Target, ClpS core domain-containing adaptor protein from Planctomycetota: MSQTIELPTETPARPSQAMPQWAVRLHNDNKNDMVFVVTALVQLVRLPAKDATERTLEAHNHGSAIIFQTHREHAELIQDQLQSKGLSATIEKN

Starting nanobody, numbered sequentially along the chain: QVQLQESGGGLVQAGGSLRLSCAASGRLGSYIAYGWFRKAPGKEREFVAAINLLEGSTYYADSVKGRFAFSRDNAKNTVYLQMNSLKPEDTAVYYCVAGNTYEVEDLKGGDLVYWGQGTQVTVSS

Co-folded model of the target and the binder:
């Protein structure tokens, strides 16, 4: 029976908010309207519209911007969804 | 940089109506916000109306609320200002503006905002 198995030993100092983070990076492009890009971030990433506007302007002015951080599988989904709309998006591990 | 061309101004009697148009040189979605300002002789430039294209929210100066209506036609790359119940104090050169700001209040700033050449509206008694 039993099995403890490998109950992981939680250390007393477990980092409470330290999760593996993957960042989704939006790259500037010359093909898509500002409104289109911002709307895609709101709809697909669920960013508040003001935040989506600020990230889109950052990408426009500086070449790219990190627009979201999450777990790898979710970051990959967001990247795929943004790319399906014609946006340039990559993911990177923090 | 967008070029904005206003039209539709003219002379109208008090109580009358005009519709101003502002044709953009590119797609309207290249900017988050569009607005109208006006300048009367001896007065400072005054905010009239604006739209945020992300949500379609419109904003009006108190002096024009209920009389003016902002609209747009994306297919024609044009925004409009319908002006009803016009008063002599509405006499001014009306300017179209565009900017990439979420807050329409920031359209009055000059460094991220592009202005048209203006169209004269004259309201006579």

Each effect reported here rests on a computed assessment of a predicted structure, and nothing was measured.

## Mutant 1: L54W+Y102R

L54W+Y102R ranked far worse than the starting design, which remained the baseline. Binder L54 in CDR2 had rested against target V35 and V38, and Y102 in CDR3 against target A49, K50 and T53. The mutant could not be placed reliably. Tryptophan may have crowded the valines, or arginine may have been repelled by K50.

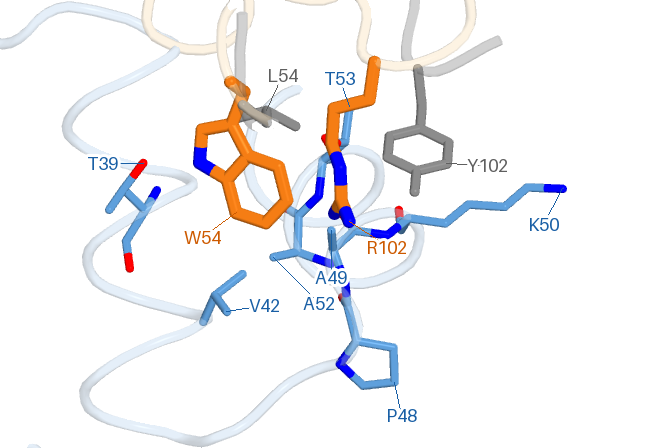
L54W+Y102R overlaid on the baseline pose near target T39, A49, K50 and T53, with old side chains gray, new ones orange and target residues blue. These views use one predicted model apiece and draw its polar contacts as dashes; only those that persist from model to model count as bonds in the text.

## Mutant 2: I32P

With I32P, the nanobody was expected to be a much weaker binder. Its CDR1 residue I32 had made nonpolar contact with target M34 and V35, and the proline version had no dependable pose. Proline offers less reach and restricts the backbone, so it may have disturbed both the contact and the loop's shape.

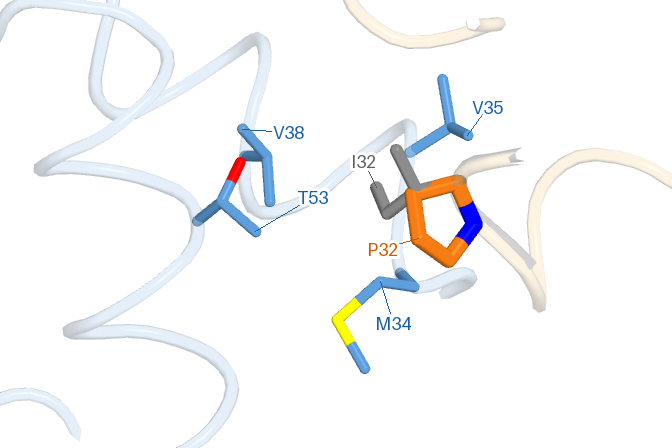
I32P overlaid on the baseline pose beside target M34, V35, V38 and T53.

## Mutant 3: R27D+N100F

R27D+N100F came out far behind in the prediction. In CDR1, binder R27 had formed a salt bridge with target D33, whereas D27 made a backbone hydrogen bond to target H60. In CDR3, F100 kept the contacts of N100 with target M34 and L57 and added T53 and T56.

Elsewhere, binder G29 lost its backbone hydrogen bonds to target M34 and V35, and binder I32 traded target M34 for T53. CDR1 appeared to have shifted, perhaps through the charge reversal or the bulky ring, and the added contacts did not make up for it.

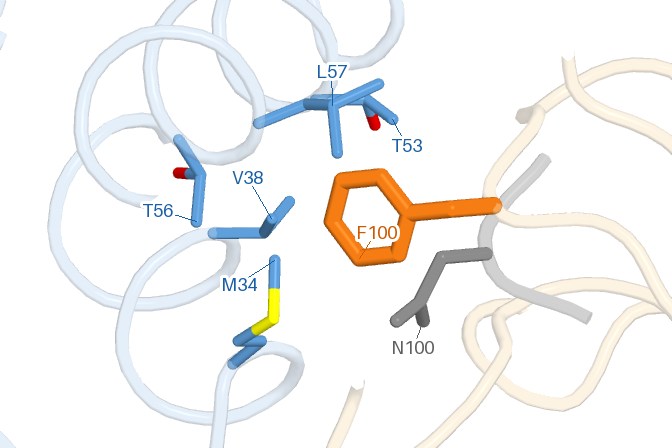
N100F with target M34, V38, T53, T56 and L57.

## Mutant 4: G29N+I32L

G29N+I32L ranked level with the baseline and was not kept. Binder N29 preserved the backbone hydrogen bonds to target M34 and V35 while adding contact with D33 and V35. Binder L32 met target M34 and V35, as isoleucine had, and also reached T53. Glycine was therefore not essential at 29, at least alongside L32, but the extra contact brought no net gain.

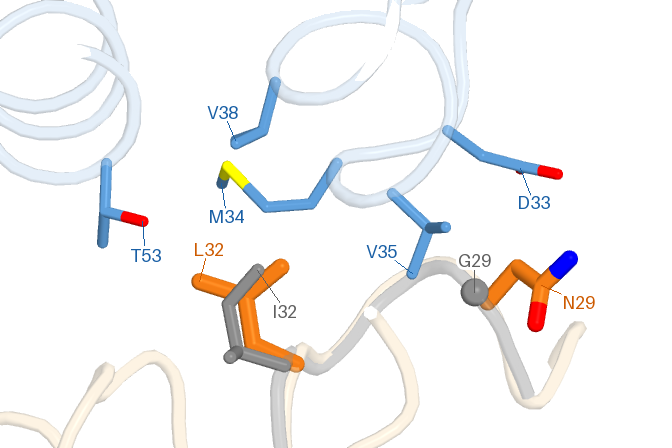
G29N+I32L with target D33, M34, V35, V38 and T53.

## Mutant 5: S30I+Y31M

The prediction put S30I+Y31M far behind, with no trustworthy arrangement of the complex. Binder S30 had only grazed target D33 and M34, and binder Y31 had only grazed V35. Such light contacts did not explain the loss. One or both residues may have helped to shape CDR1.

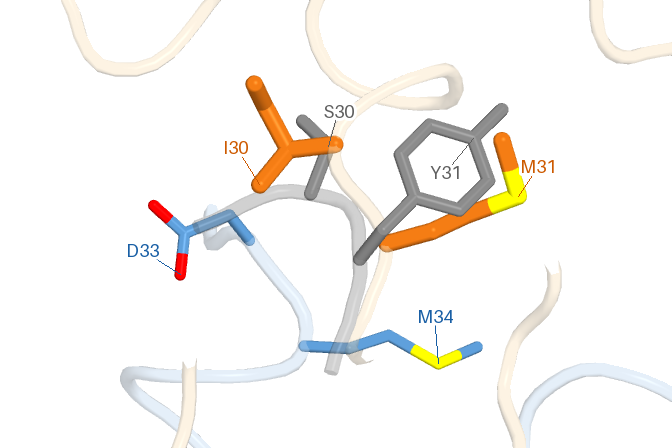
S30I+Y31M near target D33 and M34.

## Mutant 6: G29S+Y102R

G29S+Y102R ranked much worse, and its position on the target was uncertain. Binder G29 had hydrogen-bonded to the backbone of target M34 and V35, while Y102 had lain along target A49, K50 and T53. Since asparagine had been accommodated at 29, suspicion fell more on Y102R, which was shared with mutant 1 and exchanged a flat ring for a positive charge beside a lysine. It was never tested alone.

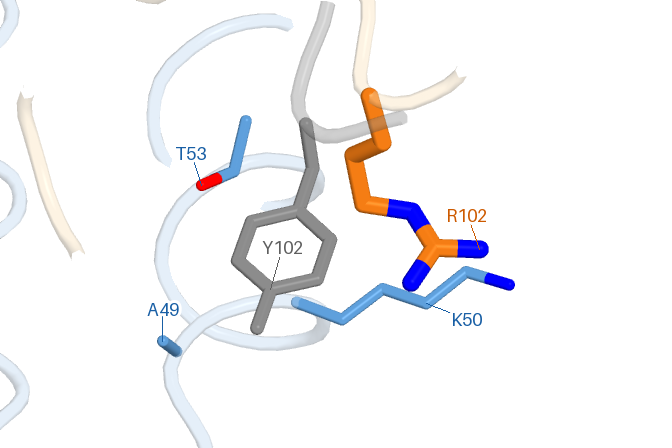
Y102R overlaid on the baseline pose beside target A49, K50 and T53.

## Mutant 7: N100R

N100R was expected to be a stronger binder and became the baseline. Binder N100 had touched target M34 and L57, and arginine retained these contacts while extending to H60. Its long, flexible chain probably suited a site with nonpolar residues nearby and a polar histidine farther out.

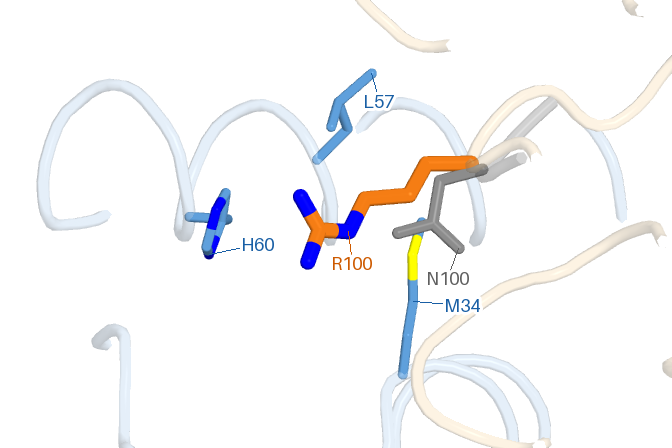
N100R with target M34, L57 and H60.

## Mutant 8: L53V

On the N100R baseline, L53V came out far behind in the prediction. Binder L53 in CDR2 had leaned on target V35, and the valine version could not be positioned with confidence. Valine is also hydrophobic, but it is shorter and branches closer to the backbone, which suggested that leucine's particular shape mattered.

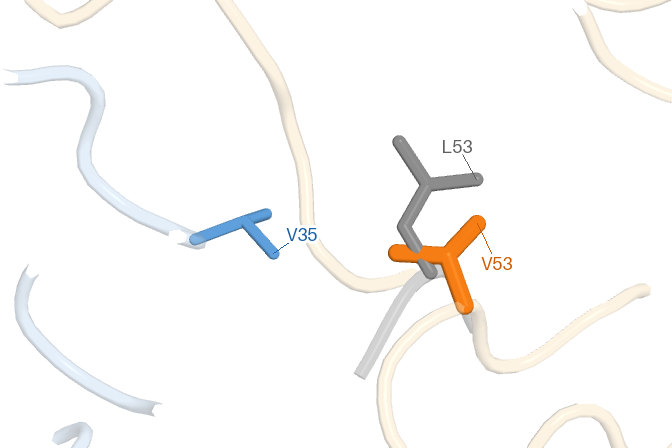
L53V beside target V35.

## Mutant 9: G29L+L53Y

A much weaker binder was predicted for G29L+L53Y, which had no reliable pose. Leucine may have crowded the close approach of binder residue 29 to the backbone of target M34 and V35. Tyrosine may equally have fitted poorly where binder L53 had met target V35. The two effects could not be separated.

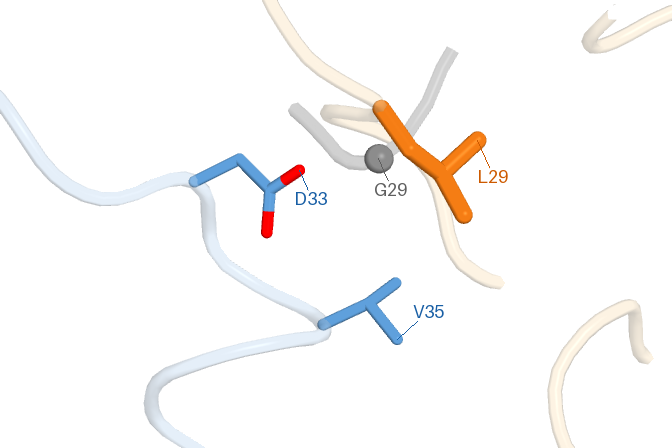
G29L near target D33 and V35.

## Mutant 10: Y31H

Y31H ranked far below the baseline and left the binding mode unresolved. Binder Y31 had merely brushed target V35, so direct contact did not account for the result. Together with mutant 5, this suggested that the tyrosine supported the conformation of CDR1 in a way that histidine's smaller, more polar ring could not.

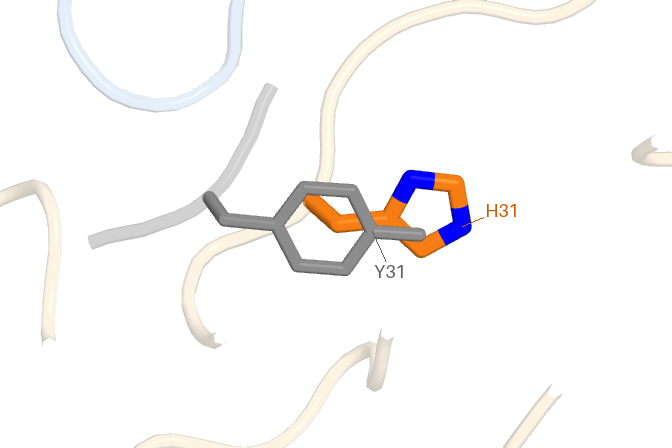
Y31H, with no target residue close enough to be drawn.

## Mutant 11: I32W+Y102D

I32W+Y102D fell far behind in the prediction, which gave no credible placement. Tryptophan may have been too large where binder I32 had met target M34 and V35. Aspartate at binder position 102 could in principle have complemented target K50, but it lacked the ring that had covered A49, K50 and T53. Either substitution could have been responsible.

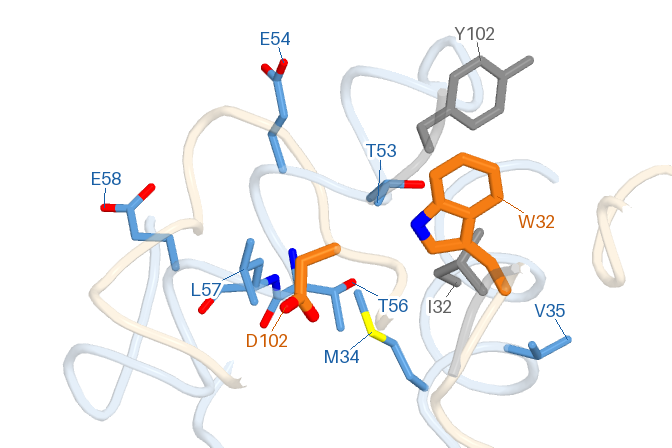
I32W+Y102D overlaid on the baseline pose near target M34, V35, T53, E54 and L57.

## Mutant 12: S30D+D111K

S30D+D111K ranked better and was carried forward with N100R. Binder D30 skimmed target D33 and M34 just as serine had, and position 111 in CDR3 had no persistent target contact before or after. The visible change was at binder R27, which gave up its salt bridge with target D33 and gained a hydrogen bond to the backbone of target N30. The new charges may have repositioned the loops, but neither substitution could be credited individually.

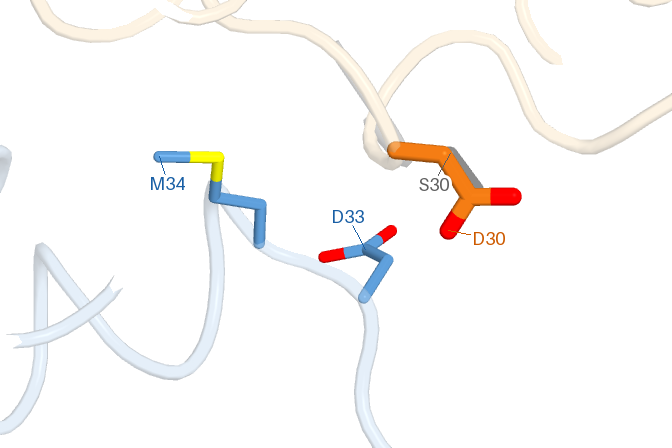
S30D beside target D33 and M34.

## Mutant 13: A33Q+G109A

The prediction placed A33Q+G109A ahead, and both substitutions joined the baseline. Neither binder position, 33 in CDR1 or 109 in CDR3, contacted the target consistently in either form. Binder E103 gained close contact with target K50, its salt-bridge partner, while binder L112 lost contact with target L57. The benefit was probably indirect, perhaps from alanine stiffening CDR3 or glutamine supporting the neighboring loops.

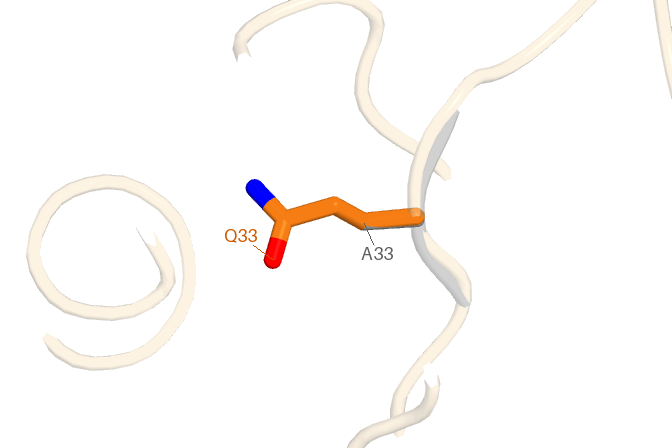
A33Q, with no target residue close enough to be drawn.

## Mutant 14: Y31R+L53D

Against the updated baseline, Y31R+L53D was expected to be a far weaker binder, and its pose was indeterminate. Binder Y31 had been at the fringe of target V35, with binder L53 directly against it. Aspartate is a poor partner for a nonpolar valine, and arginine removed the ring thought to support CDR1. Single substitutions at each position had already been costly, so both may have contributed.

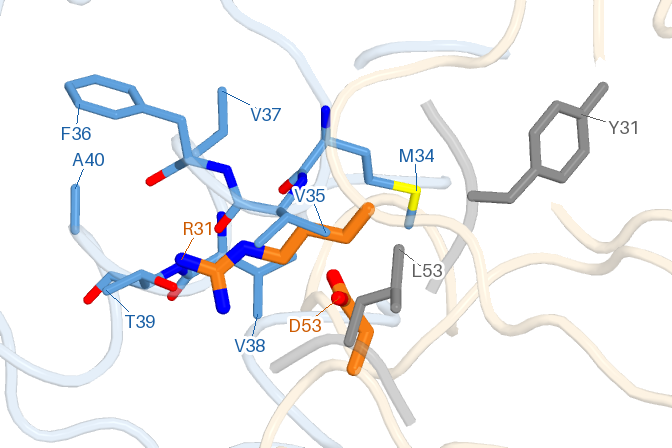
Y31R+L53D overlaid on the baseline pose near target M34, V35, V38 and T39.

## Mutant 15: R27E+I32Y

R27E+I32Y ranked far worse, with no well-defined complex. Binder R27 had by then been hydrogen-bonding to the backbone of target N30 and K31 and lying against D33. Glutamate could not donate such bonds and would have brought a negative charge toward D33. Tyrosine also added bulk where binder I32 had met target M34 and V35, so this mutant alone did not identify the cause.

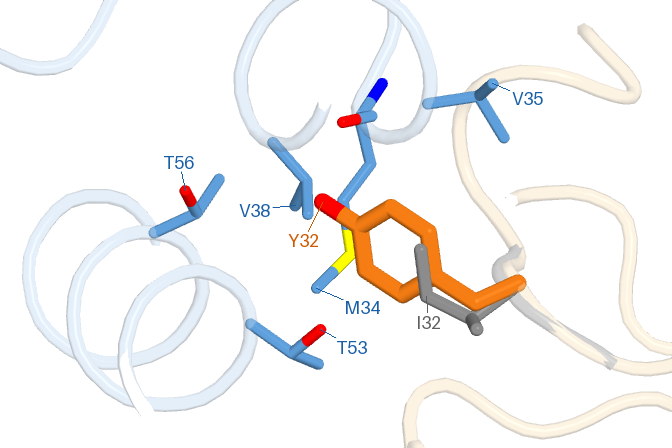
I32Y overlaid on the baseline pose near target M34, V35, V38, T53 and T56.

## Mutant 16: D30P+L53Y

D30P+L53Y came out a long way behind in the prediction and lacked a convincing pose. Binder D30 had made only glancing contact with target D33 and M34, but proline could have distorted the backbone next to binder G29. L53Y, as in mutant 9, replaced the leucine against target V35 with a larger ring. Either change was a plausible cause.

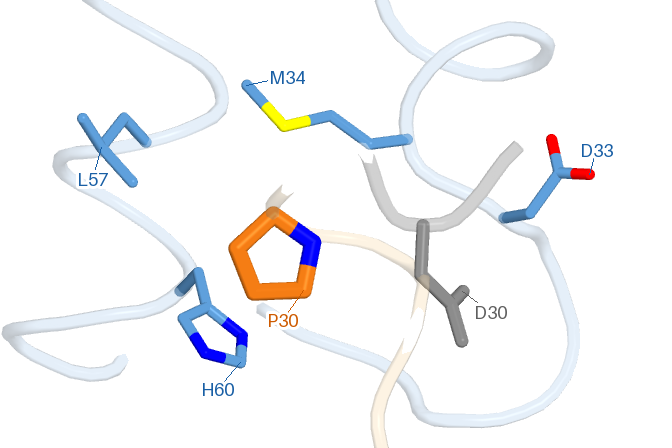
D30P overlaid on the baseline pose near target D33, M34, L57 and H60.

## Mutant 17: I32Y+L54I

I32Y+L54I ranked about the same as the baseline and was not adopted. Binder Y32 kept contact with target M34, exchanged V35 for V38 and T53, and hydrogen-bonded to the backbone of T53 and L57. Binder I54 met target V35 and V38 as leucine had.

These gains may have been offset elsewhere, as binder L53 lost target V35 and binder R100 lost its contact and hydrogen bond with target H60. Because tyrosine could be accommodated at 32, R27E became the likelier cause of the loss in mutant 15, although L54I may have helped here.

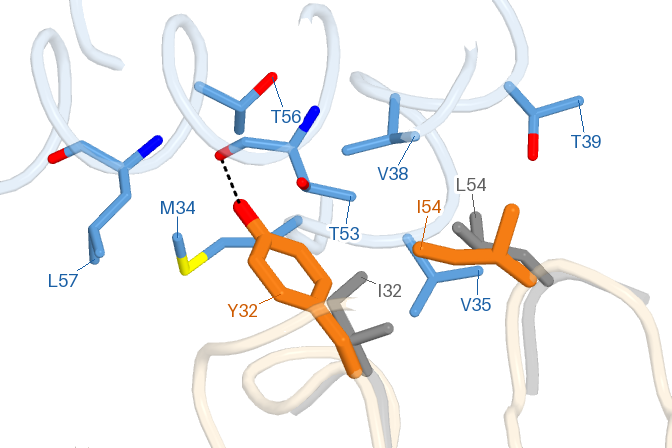
I32Y+L54I with target M34, V35, V38, T53 and L57.

## Resulting design and the target's preferences

The best design was mutant 13, which carried S30D+A33Q+N100R+G109A+D111K. It ranked far better than the starting nanobody, and its interface was predicted with confidence.

Its sequence: QVQLQESGGGLVQAGGSLRLSCAASGRLGDYIQYGWFRKAPGKEREFVAAINLLEGSTYYADSVKGRFAFSRDNAKNTVYLQMNSLKPEDTAVYYCVAGRTYEVEDLKAGKLVYWGQGTQVTVSS

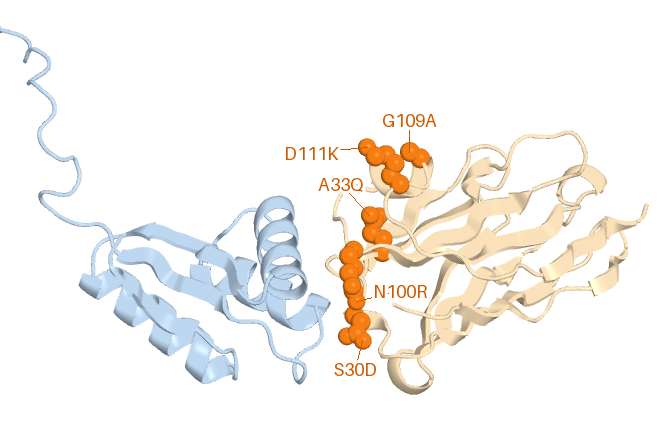
The whole final complex, with the target pale blue, the binder pale orange and side chains that differ from the start as orange spheres.

The predictions favored a binder that covered the nonpolar helical surface at target M34, V35 and V38 with medium-sized aliphatic side chains: I32, L53 and L54. Leucine was the only residue that held up at binder position 53. Leucine or tyrosine at 32 and isoleucine at 54 were tolerated within paired substitutions, without a net gain. Binder G29 held the backbone of target M34 and V35 through hydrogen bonds that asparagine could also maintain.

Around this patch, the favored residues were long or aromatic with polar ends. Binder R27 donated hydrogen bonds to the loop backbone at target N30 and K31. Binder R100, the only substitution shown to help on its own, spanned target M34 and L57 and hydrogen-bonded to H60. Binder Y102 covered target A49, K50 and T53, and E103 supplied a negative charge for K50. Binder Y31 was worth keeping despite its slight contact, and the paired gains at 30/111 and 33/109 suggested value in adjusting residues that hardly met the target.

The predictions argued most directly against proline at binder position 32, histidine at 31 and valine at 53. With less certainty, because they appeared only in pairs, they also disfavored acidic residues at 27, charged replacements for Y102, tryptophan at 32 or 54, leucine at 29, isoleucine or proline at 30, and tyrosine or aspartate at 53.